Student: A phenylalanine on one of the target's loops sits among several binder side chains. The target is a type 12 methyltransferase from the Terrabacteria group, and the binder is a 64-residue helical minibinder.

Target: MQHQDHVQLIHQGISAPGGTWADLGSGGGAFTLALANLLGSGAHIYSVDQDKRALQEQARAMRARFPAVAVEYIVADFTRLLNLPPLDGILLANSLHFVRHKGAVLDQLRSYLRPGGSLLLIEYNADHGNPWVPYPLSYPTWEKLAQQHGFGSTRLLATVPSRFLREMYAALSIMF

Starting binder: LREEFEHIVKRAKSPDDAYNELQNKLADMIAAGASEKDIEMLREFIKAMDAKAQRQIRREMGLQ

Computed backbone of the complex, before any changes:
């Protein structure tokens, strides 16, 4: 996907500019750049990944393209407790499928969010994985799991074909 | 050079993104007049990545 494709995949999950968001498992920052584009200069983004080199590359791209967007880069495992301010939104873009036991992580994410906070998920629409995507979950499976962990009003925002596992989807859930 | 391709795969947000970034890099290398040896190395890397993915898809569908 190109930058505009990443923007289009998540844009319906972002109804207002600004706010404080975390991108958990941000990698090289393809969706971090999309998030910055959509939120604009009033936003604060906490970009979290275990790969320090990837975050360094992302920081350079972000500084070049969106110098007015405030970003904090955190080298960490997002499945462990993080020191984050209260958040308006969380982005999990193709990072949750590396987590076998997702429930505990979701409970932890609730603790970071302000009431009514958004959880924006990009994931592969399948319930059986492969070496590239070990623990995916289909949209219906996600909707049920999210509800069980305090994330309701789940909506399917978009789907895109995948060369590697059926399709990806974007979904928005609201913390209740 | 091969280490560079592997890094692109590692830090990409998905295998779909990695595939696209490698294809873009191939186009850029061709446009920049990179050596035929280097261009072929990237072509074979992309081909191997794609072939591995297609075998896995066939296995999941119960095909050979």
């Amino acid at each position: 996907m190109q930058h505009q494709d990443h923007v289009q995949l998540i844009h319906q999950g972002i109804s207002a500019p600004g706010g404080t968001w975390a991108d958990l498992g941000s990698g090289g920052g393809a969706f971090t750049l999309a998030l910055a584009n959509l939120l604009g200069s009033g936003a604060h983004i906490y970009s979290v990944d275990q790969d320090k080199r990837a975050l360094q590359e992302q920081a350079r791209a972000m500084r070049a393209r969106f110098p007015a967007v405030a970003v904090e880069y955190i080298v960490a495992d997002f499945t462990r407790l993080l020191n984050l301010p209260p958040l308006d939104g969380i982005l999990l873009a193709n990072s949750l499928h590396f987590v076998r036991h997702k429930g505990a992580v979701l409970d932890q994410l609730r603790s970071y969010l302000r009431p009514g906070g958004s959880l924006l998920l990009i994931e592969y629409n399948a319930d059986h994985g492969n070496p590239w995507v070990p623990y995916p979950l289909s949209y219906p499976t996600w909707e049920k799991l999210a509800q069980q962990h305090g994330f309701g009003s789940t909506r399917l925002l978009a789907t895109v074909p995948s060369r590697f596992l059926r399709e990806m989807y974007a979904a928005l859930s609201i913390m209740f | 050079l091969r280490e560079e391709f592997e890094h692109i795969v590692k830090r990409a947000k998905s295998p779909d993104d990695a595939y696209n970034e490698l294809q873009n890099k191939l186009a850029d290398m061709i446009a920049a007049g990179a050596s035929e040896k280097d261009i072929e190395m990237l072509r074979e890397f992309i081909k191997a990545m794609d072939a591995k993915a297609q075998r896995q898809i066939r296995r999941e569908m119960g095909l050979q």

Tutor: The structures, and every verdict that binding rises, falls or holds, are computed rather than measured. Each variant is compared with the reference, the best design so far.

Student: In the binder, His7 hydrogen-bonds to target Arg53 and Glu57, Arg11 bonds to target Glu57 and Gly28, and Gln56 rests on target Asn130 and Pro131. Is His7Gln/Arg11Thr/Gln56Trp stronger or weaker?

Tutor: Neither; predicted binding is about equal. The first helix gives up those bonds, Trp56 covers the same loop, and binder Ser14 gains contact with target Asn94. The lost bonds may be dispensable or compensated.

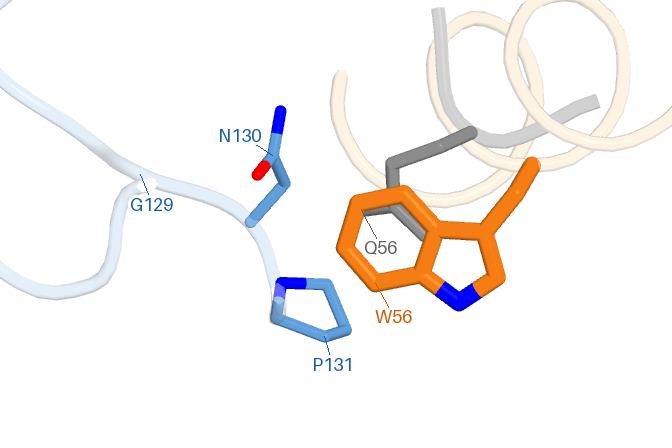
Gln56Trp beside target Gly129, Asn130 and Pro131, with the old side chain gray, the new one orange and the target blue. These views use one predicted model apiece and draw its polar contacts as dashes; the text goes by what most predictions agree on, which may be fewer bonds.

Student: Binder Pro15, in the second helix, sits against target Tyr124, Trp132 and Phe164. Would Pro15Met help or hurt?

Tutor: Neither, really, in the prediction. Methionine keeps Trp132 and Phe164 but leaves Tyr124, as does binder Asp16's hydrogen bond. New contacts elsewhere may balance this.

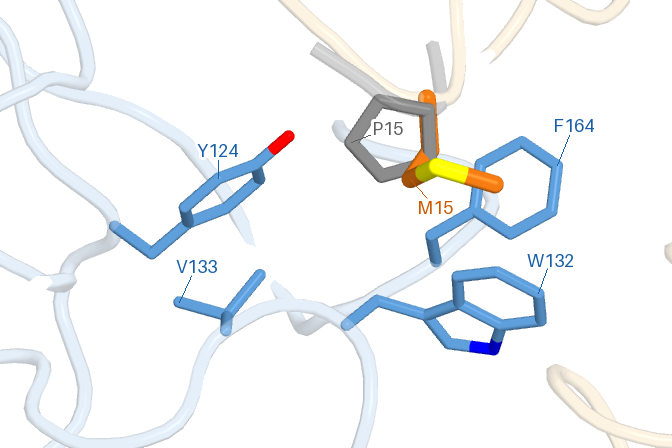
Pro15Met among target Tyr124, Trp132, Val133 and Phe164.

Student: Binder Ser14 touches target Tyr124, while binder Asp16 hydrogen-bonds to target Tyr124, Ser162 and the Arg163 backbone. Does binding get worse or better with Ser14Pro/Asp16Glu?

Tutor: Worse, the prediction says, with no reliable placement of the binder. Proline may constrain the loop, or the longer glutamate may overshoot aspartate's partners.

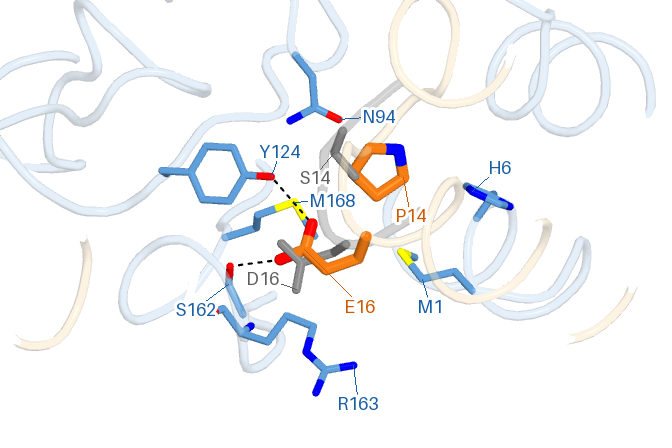
Ser14Pro/Asp16Glu near target Tyr124, Ser162, Arg163 and Met168.

Student: Binder Tyr19 lies against target Arg163 and Phe164, and binder His7 against target Arg53. Sort His7Gln/Tyr19Arg: stronger binder, weaker binder, or no change.

Tutor: Weaker binder, as modelled, and its position is uncertain. Since His7Gln appears in an earlier neutral variant, suspicion falls on Tyr19Arg, which trades an aromatic ring for a positive charge near Arg163.

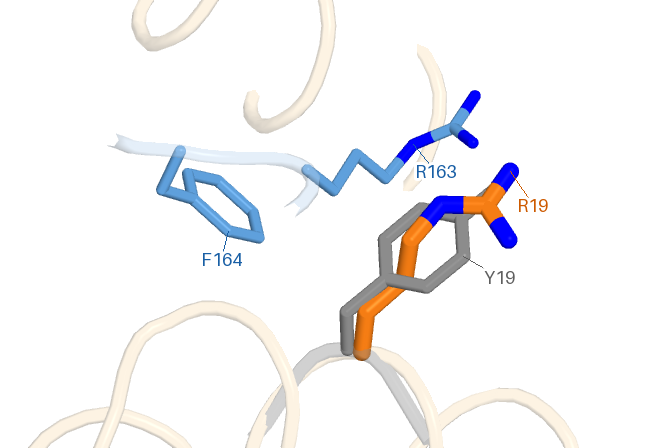
Tyr19Arg, laid onto the reference pose, beside target Arg163 and Phe164.

Student: Binder Asn24, in the second helix, only grazes target Gln2. Is Asn24Ser deleterious?

Tutor: No, it is predicted to be neutral. Serine makes no lasting contact, and there is probably little to lose here.

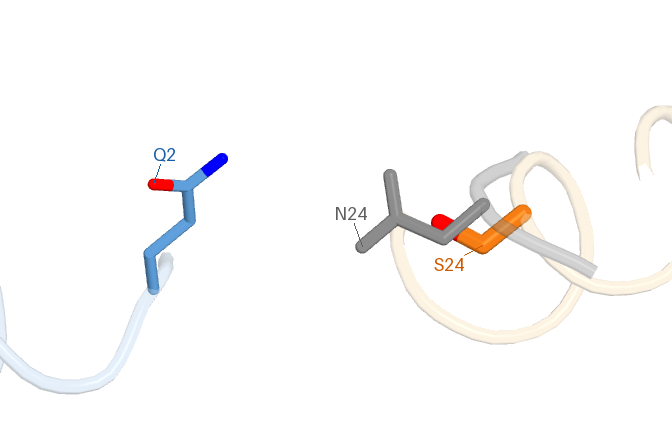
Asn24Ser near target Gln2.

Student: Binder Glu60, in the third helix, brushes target His128, Gly129, Asn130 and Leu165. Is Glu60Asp stronger or weaker?

Tutor: About equal in computed binding. The shorter acid keeps its charge and just reaches His128, suggesting those glancing contacts matter little.

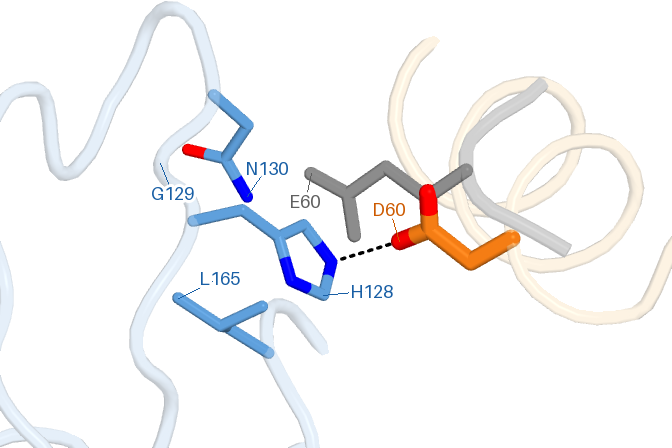
Glu60Asp near target His128, Gly129, Asn130 and Leu165.

Student: Binder Asp50 forms a salt bridge with target Arg163, and binder Pro15 faces the target's aromatic cluster. Would Pro15Asp/Asp50Tyr help or hurt?

Tutor: It is predicted to hurt, and no dependable pose emerges. Burying a carboxylate among aromatic rings is plausibly costly, though the bulky tyrosine could contribute too.

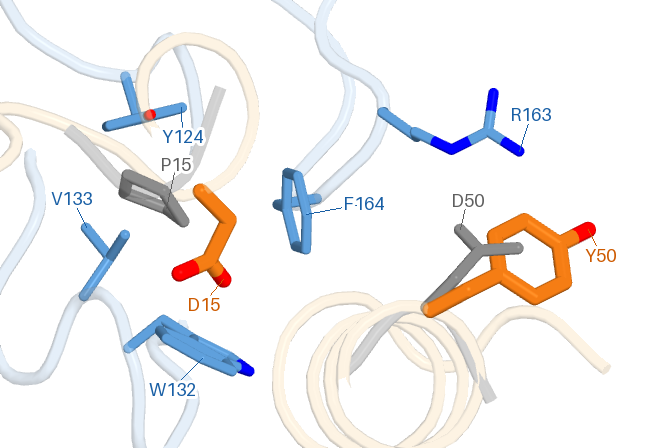
Pro15Asp/Asp50Tyr, laid onto the reference pose, with target Tyr124, Trp132, Arg163 and Phe164.

Student: At that same aromatic cluster, does binding get worse or better with Pro15Ile?

Tutor: Far better, by prediction, and this becomes the reference. Ile15 contacts target Trp132 and Phe164. Binder Arg11, Met49 and Lys52 gain contacts with target Gly28, Trp132 and Pro131 respectively, while some to target Arg163 and Phe164 disappear. Methionine touches the same rings without benefit, so isoleucine's branched shape may matter more than hydrophobicity alone.

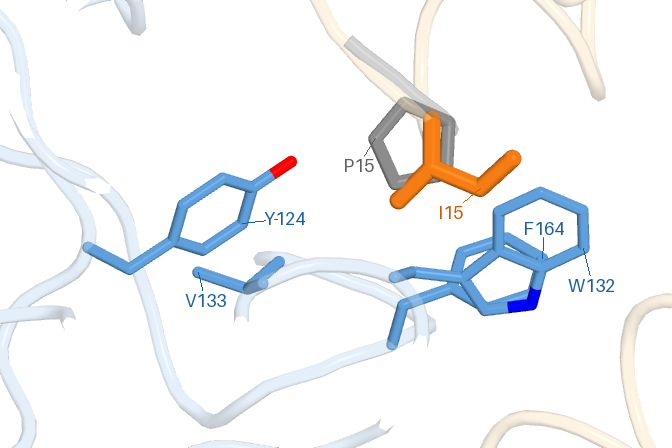
Pro15Ile among target Tyr124, Trp132, Val133 and Phe164.

Student: Binder Val9 now touches target Trp132, and binder Ile57 rests on target Asn130 and Pro131. Where does Val9Tyr/Ile57Gln belong: stronger, weaker, or no change?

Tutor: Much weaker, as computed. Tyr9 hydrogen-bonds to Trp132 and Gln57 to the target's Phe164 backbone, but binder Lys10 loses its salt bridge to target Asp51, and binder Arg11 loses packing. The new polar bonds apparently fail to repay that disruption.

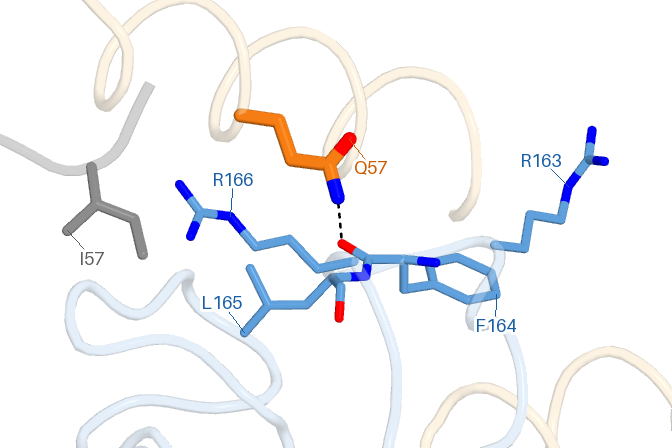
Ile57Gln near target Arg163, Phe164, Leu165 and Arg166, with the old binder laid onto the new pose.

Student: Is Val9Lys/Arg59Met deleterious? Binder Val9 has that Trp132 contact, while binder Arg59 has no steady partner.

Tutor: No, it is neutral in the prediction. Lys9 leaves Trp132, and Met59 makes a backbone hydrogen bond with target Met1. The binder sits differently, however, so this says little about lysine's fit in the reference pose.

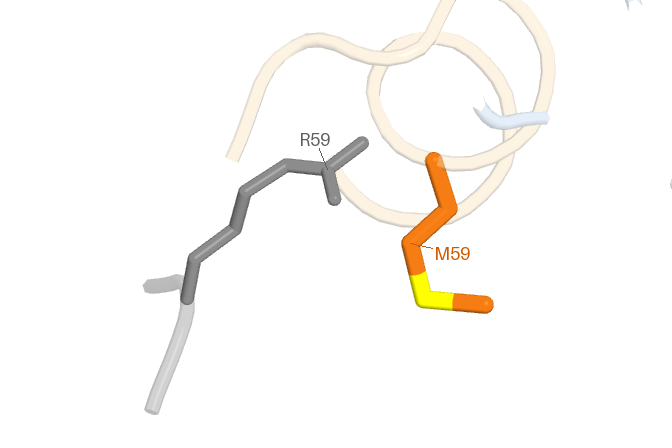
Arg59Met, with the old binder laid onto the new pose and no target residue near enough to draw.

Student: Binder Ser14 skims target Asn94, Tyr124 and Met168, binder Ile15 meets target Trp132 and Phe164, and binder Glu21 has no stable contact. Is Ser14Gly/Ile15Pro/Glu21Arg stronger or weaker?

Tutor: Much stronger, as modelled, and it becomes the reference. The pose shifts: Arg21 forms a salt bridge with target Glu57, Pro15 meets all three aromatic rings, and binder Glu3 pairs with target Arg53, though binder Lys10 loses target Asp51. Glycine may let the loop settle while arginine supplies a complementary charge, but no single mutation can take the credit.

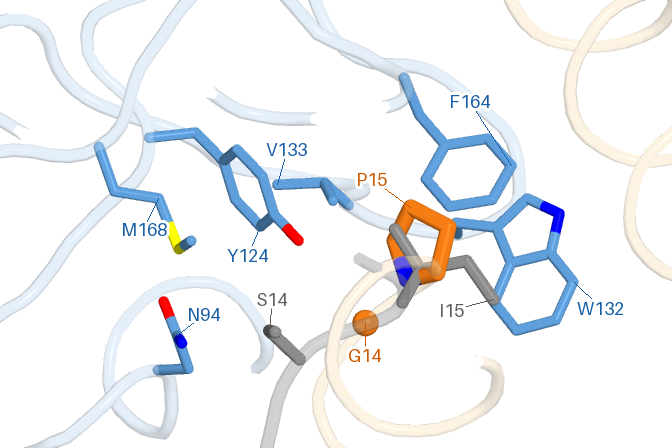
Ser14Gly/Ile15Pro near target Asn94, Tyr124, Trp132 and Phe164.

Student: Binder Glu4 has no steady partner, and binder Gly14 lightly touches target Tyr124 and Trp132. Would Glu4Ile/Gly14Lys help or hurt?

Tutor: It is expected to hurt badly. Without a trustworthy pose the cause is uncertain, but lysine may be too large for a spot that accepts glycine or serine.

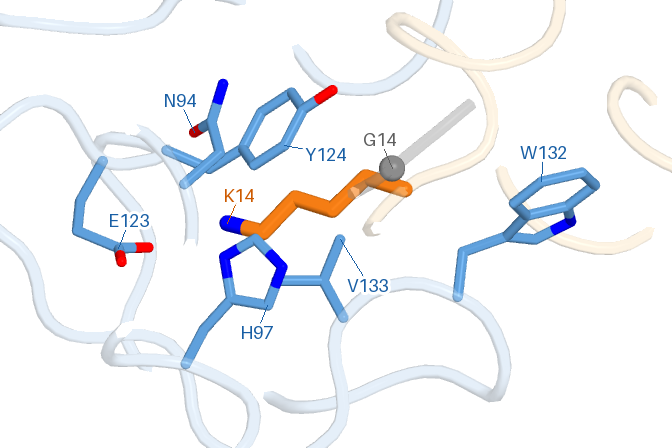
Gly14Lys, laid onto the reference pose, near target Asn94, His97, Tyr124 and Trp132.

Student: Binder Asp50 pairs with target Arg163, binder Gln54 hydrogen-bonds to that arginine's backbone, and both touch target Phe164. Is binding worse or better with Asp50Glu/Gln54Arg?

Tutor: Most likely neither, by prediction. Glu50 keeps the salt bridge, while Arg54 loses the hydrogen bond and brings positive charge near Arg163. Both still lie against Phe164, which may matter more.

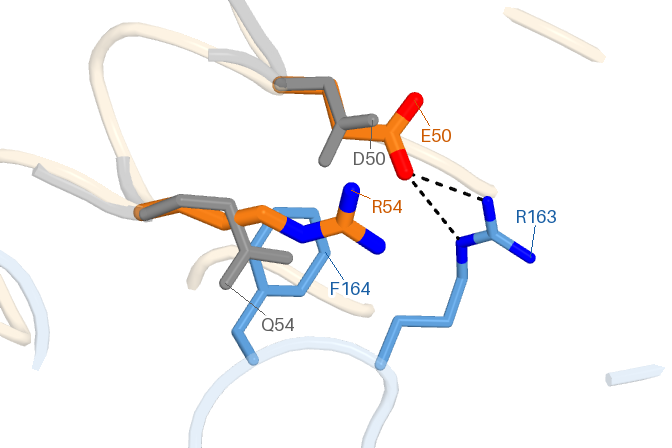
Asp50Glu/Gln54Arg beside target Arg163 and Phe164.

Student: Asp50Lys reverses the binder's charge in that salt bridge. Stronger binder, weaker binder, or no change?

Tutor: No predicted change. Lysine stays against target Phe164 despite the like charge of target Arg163 nearby, so the bridge appears dispensable.

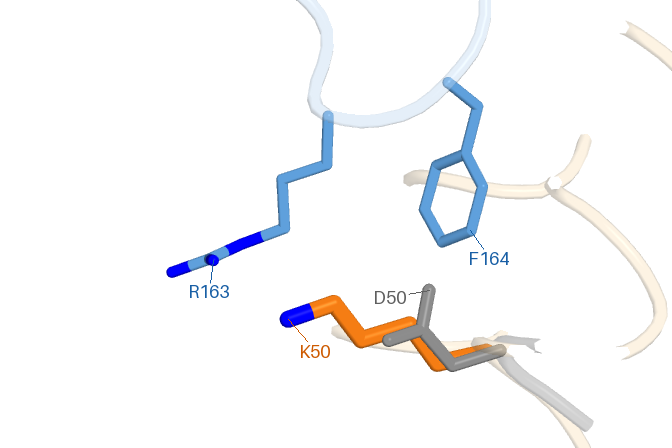
Asp50Lys beside target Arg163 and Phe164.

Student: Binder Gln54 still contacts target Arg163 and Phe164, and binder Glu60 now leans on target Asn130. Is Gln54Lys/Glu60Ala deleterious?

Tutor: No, it is predicted to be advantageous, and becomes the reference. Lys54 keeps Phe164 but loses the hydrogen bond and sits near Arg163's like charge, while Ala60 keeps Asn130. These contacts do not explain the gain, and neither mutation is isolated.

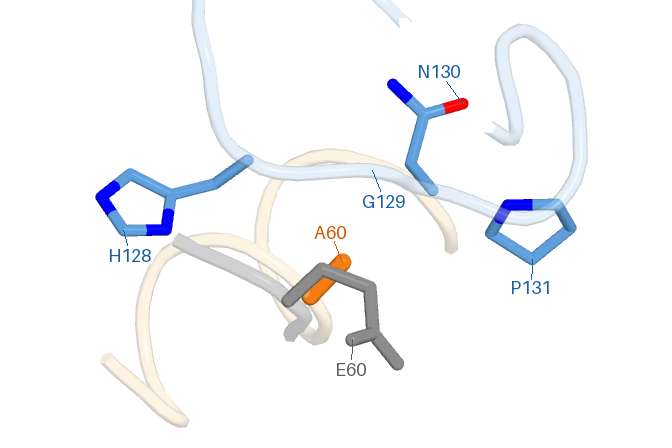
Glu60Ala beside target His128, Gly129, Asn130 and Pro131.

Student: In this reference, binder Asp50 again contacts target Arg163 and Phe164. Is Asp50Glu alone stronger or weaker?

Tutor: Neither; computed binding is about equal. Glutamate preserves both contacts. Binder Arg11 gains a salt bridge to target Asp51, and binder Tyr19 a hydrogen bond to Arg163, without evident benefit.

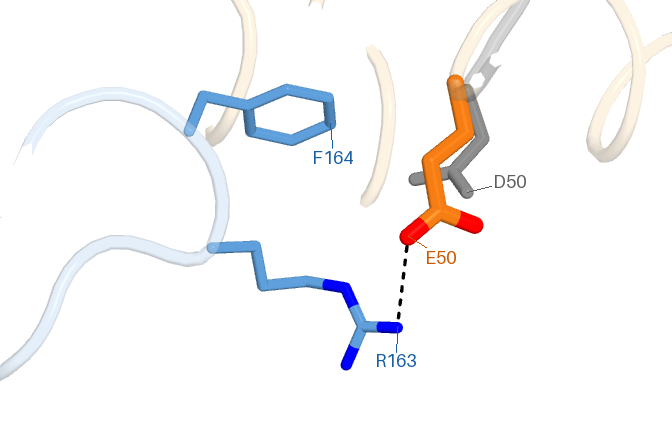
Asp50Glu beside target Arg163 and Phe164.

Student: Binder Pro15 and Ala53 both nestle against target Trp132 and Phe164. Would Pro15Trp/Ala53Tyr help or hurt?

Tutor: Hurt, severely, in the prediction, and the binder cannot be placed reliably. Two large rings probably overcrowd a space already lined by the target's own.

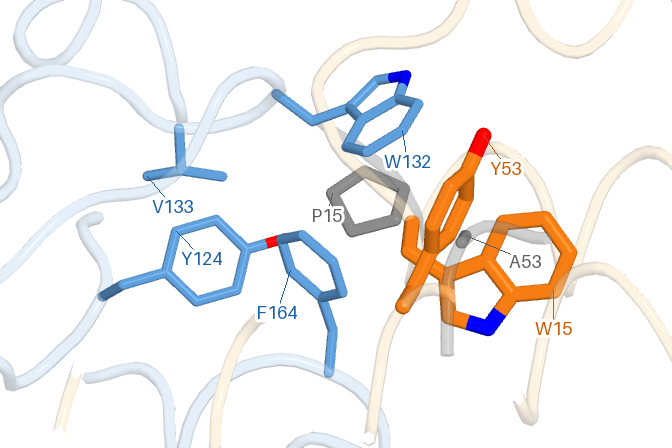
Pro15Trp/Ala53Tyr, laid onto the reference pose, among target Tyr124, Trp132, Val133 and Phe164.

Student: Which design is best overall?

Tutor: The one carrying Ser14Gly/Glu21Arg/Gln54Lys/Glu60Ala, with proline back at position 15. It is predicted to bind far better than the start, with a confidently modelled interface.

Final binder: LREEFEHIVKRAKGPDDAYNRLQNKLADMIAAGASEKDIEMLREFIKAMDAKAKRQIRRAMGLQ

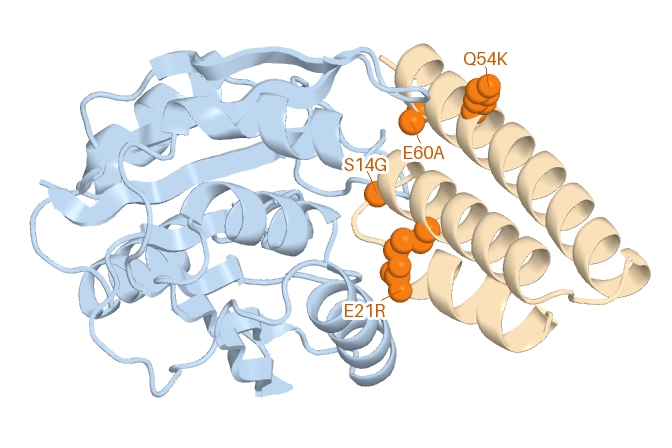
The final complex, with the target pale blue, the binder pale orange and side chains differing from the start as orange spheres.

Student: What does this target want from a binder?

Tutor: The predictions favor compact nonpolar packing against target Tyr124, Trp132 and Phe164. On the binder, that means proline or isoleucine at 15, depending on its neighbors, supported by Val9, Tyr19, Ala53 and Ile57. Binder Asp16 supplies hydrogen bonds to target Tyr124 and Ser162. Glycine at 14 is favored in combination with Pro15 and an Arg21 facing target Glu57, and binder Lys54 together with Ala60. Position 50 accepts either charge.

The predictions disfavor variants with large rings at 15 and 53, an acid at 15, lysine at 14, arginine at 19, or the pairs Ser14Pro/Asp16Glu and Val9Tyr/Ile57Gln. All these warnings come from combined mutations, so blame on any one residue remains an inference.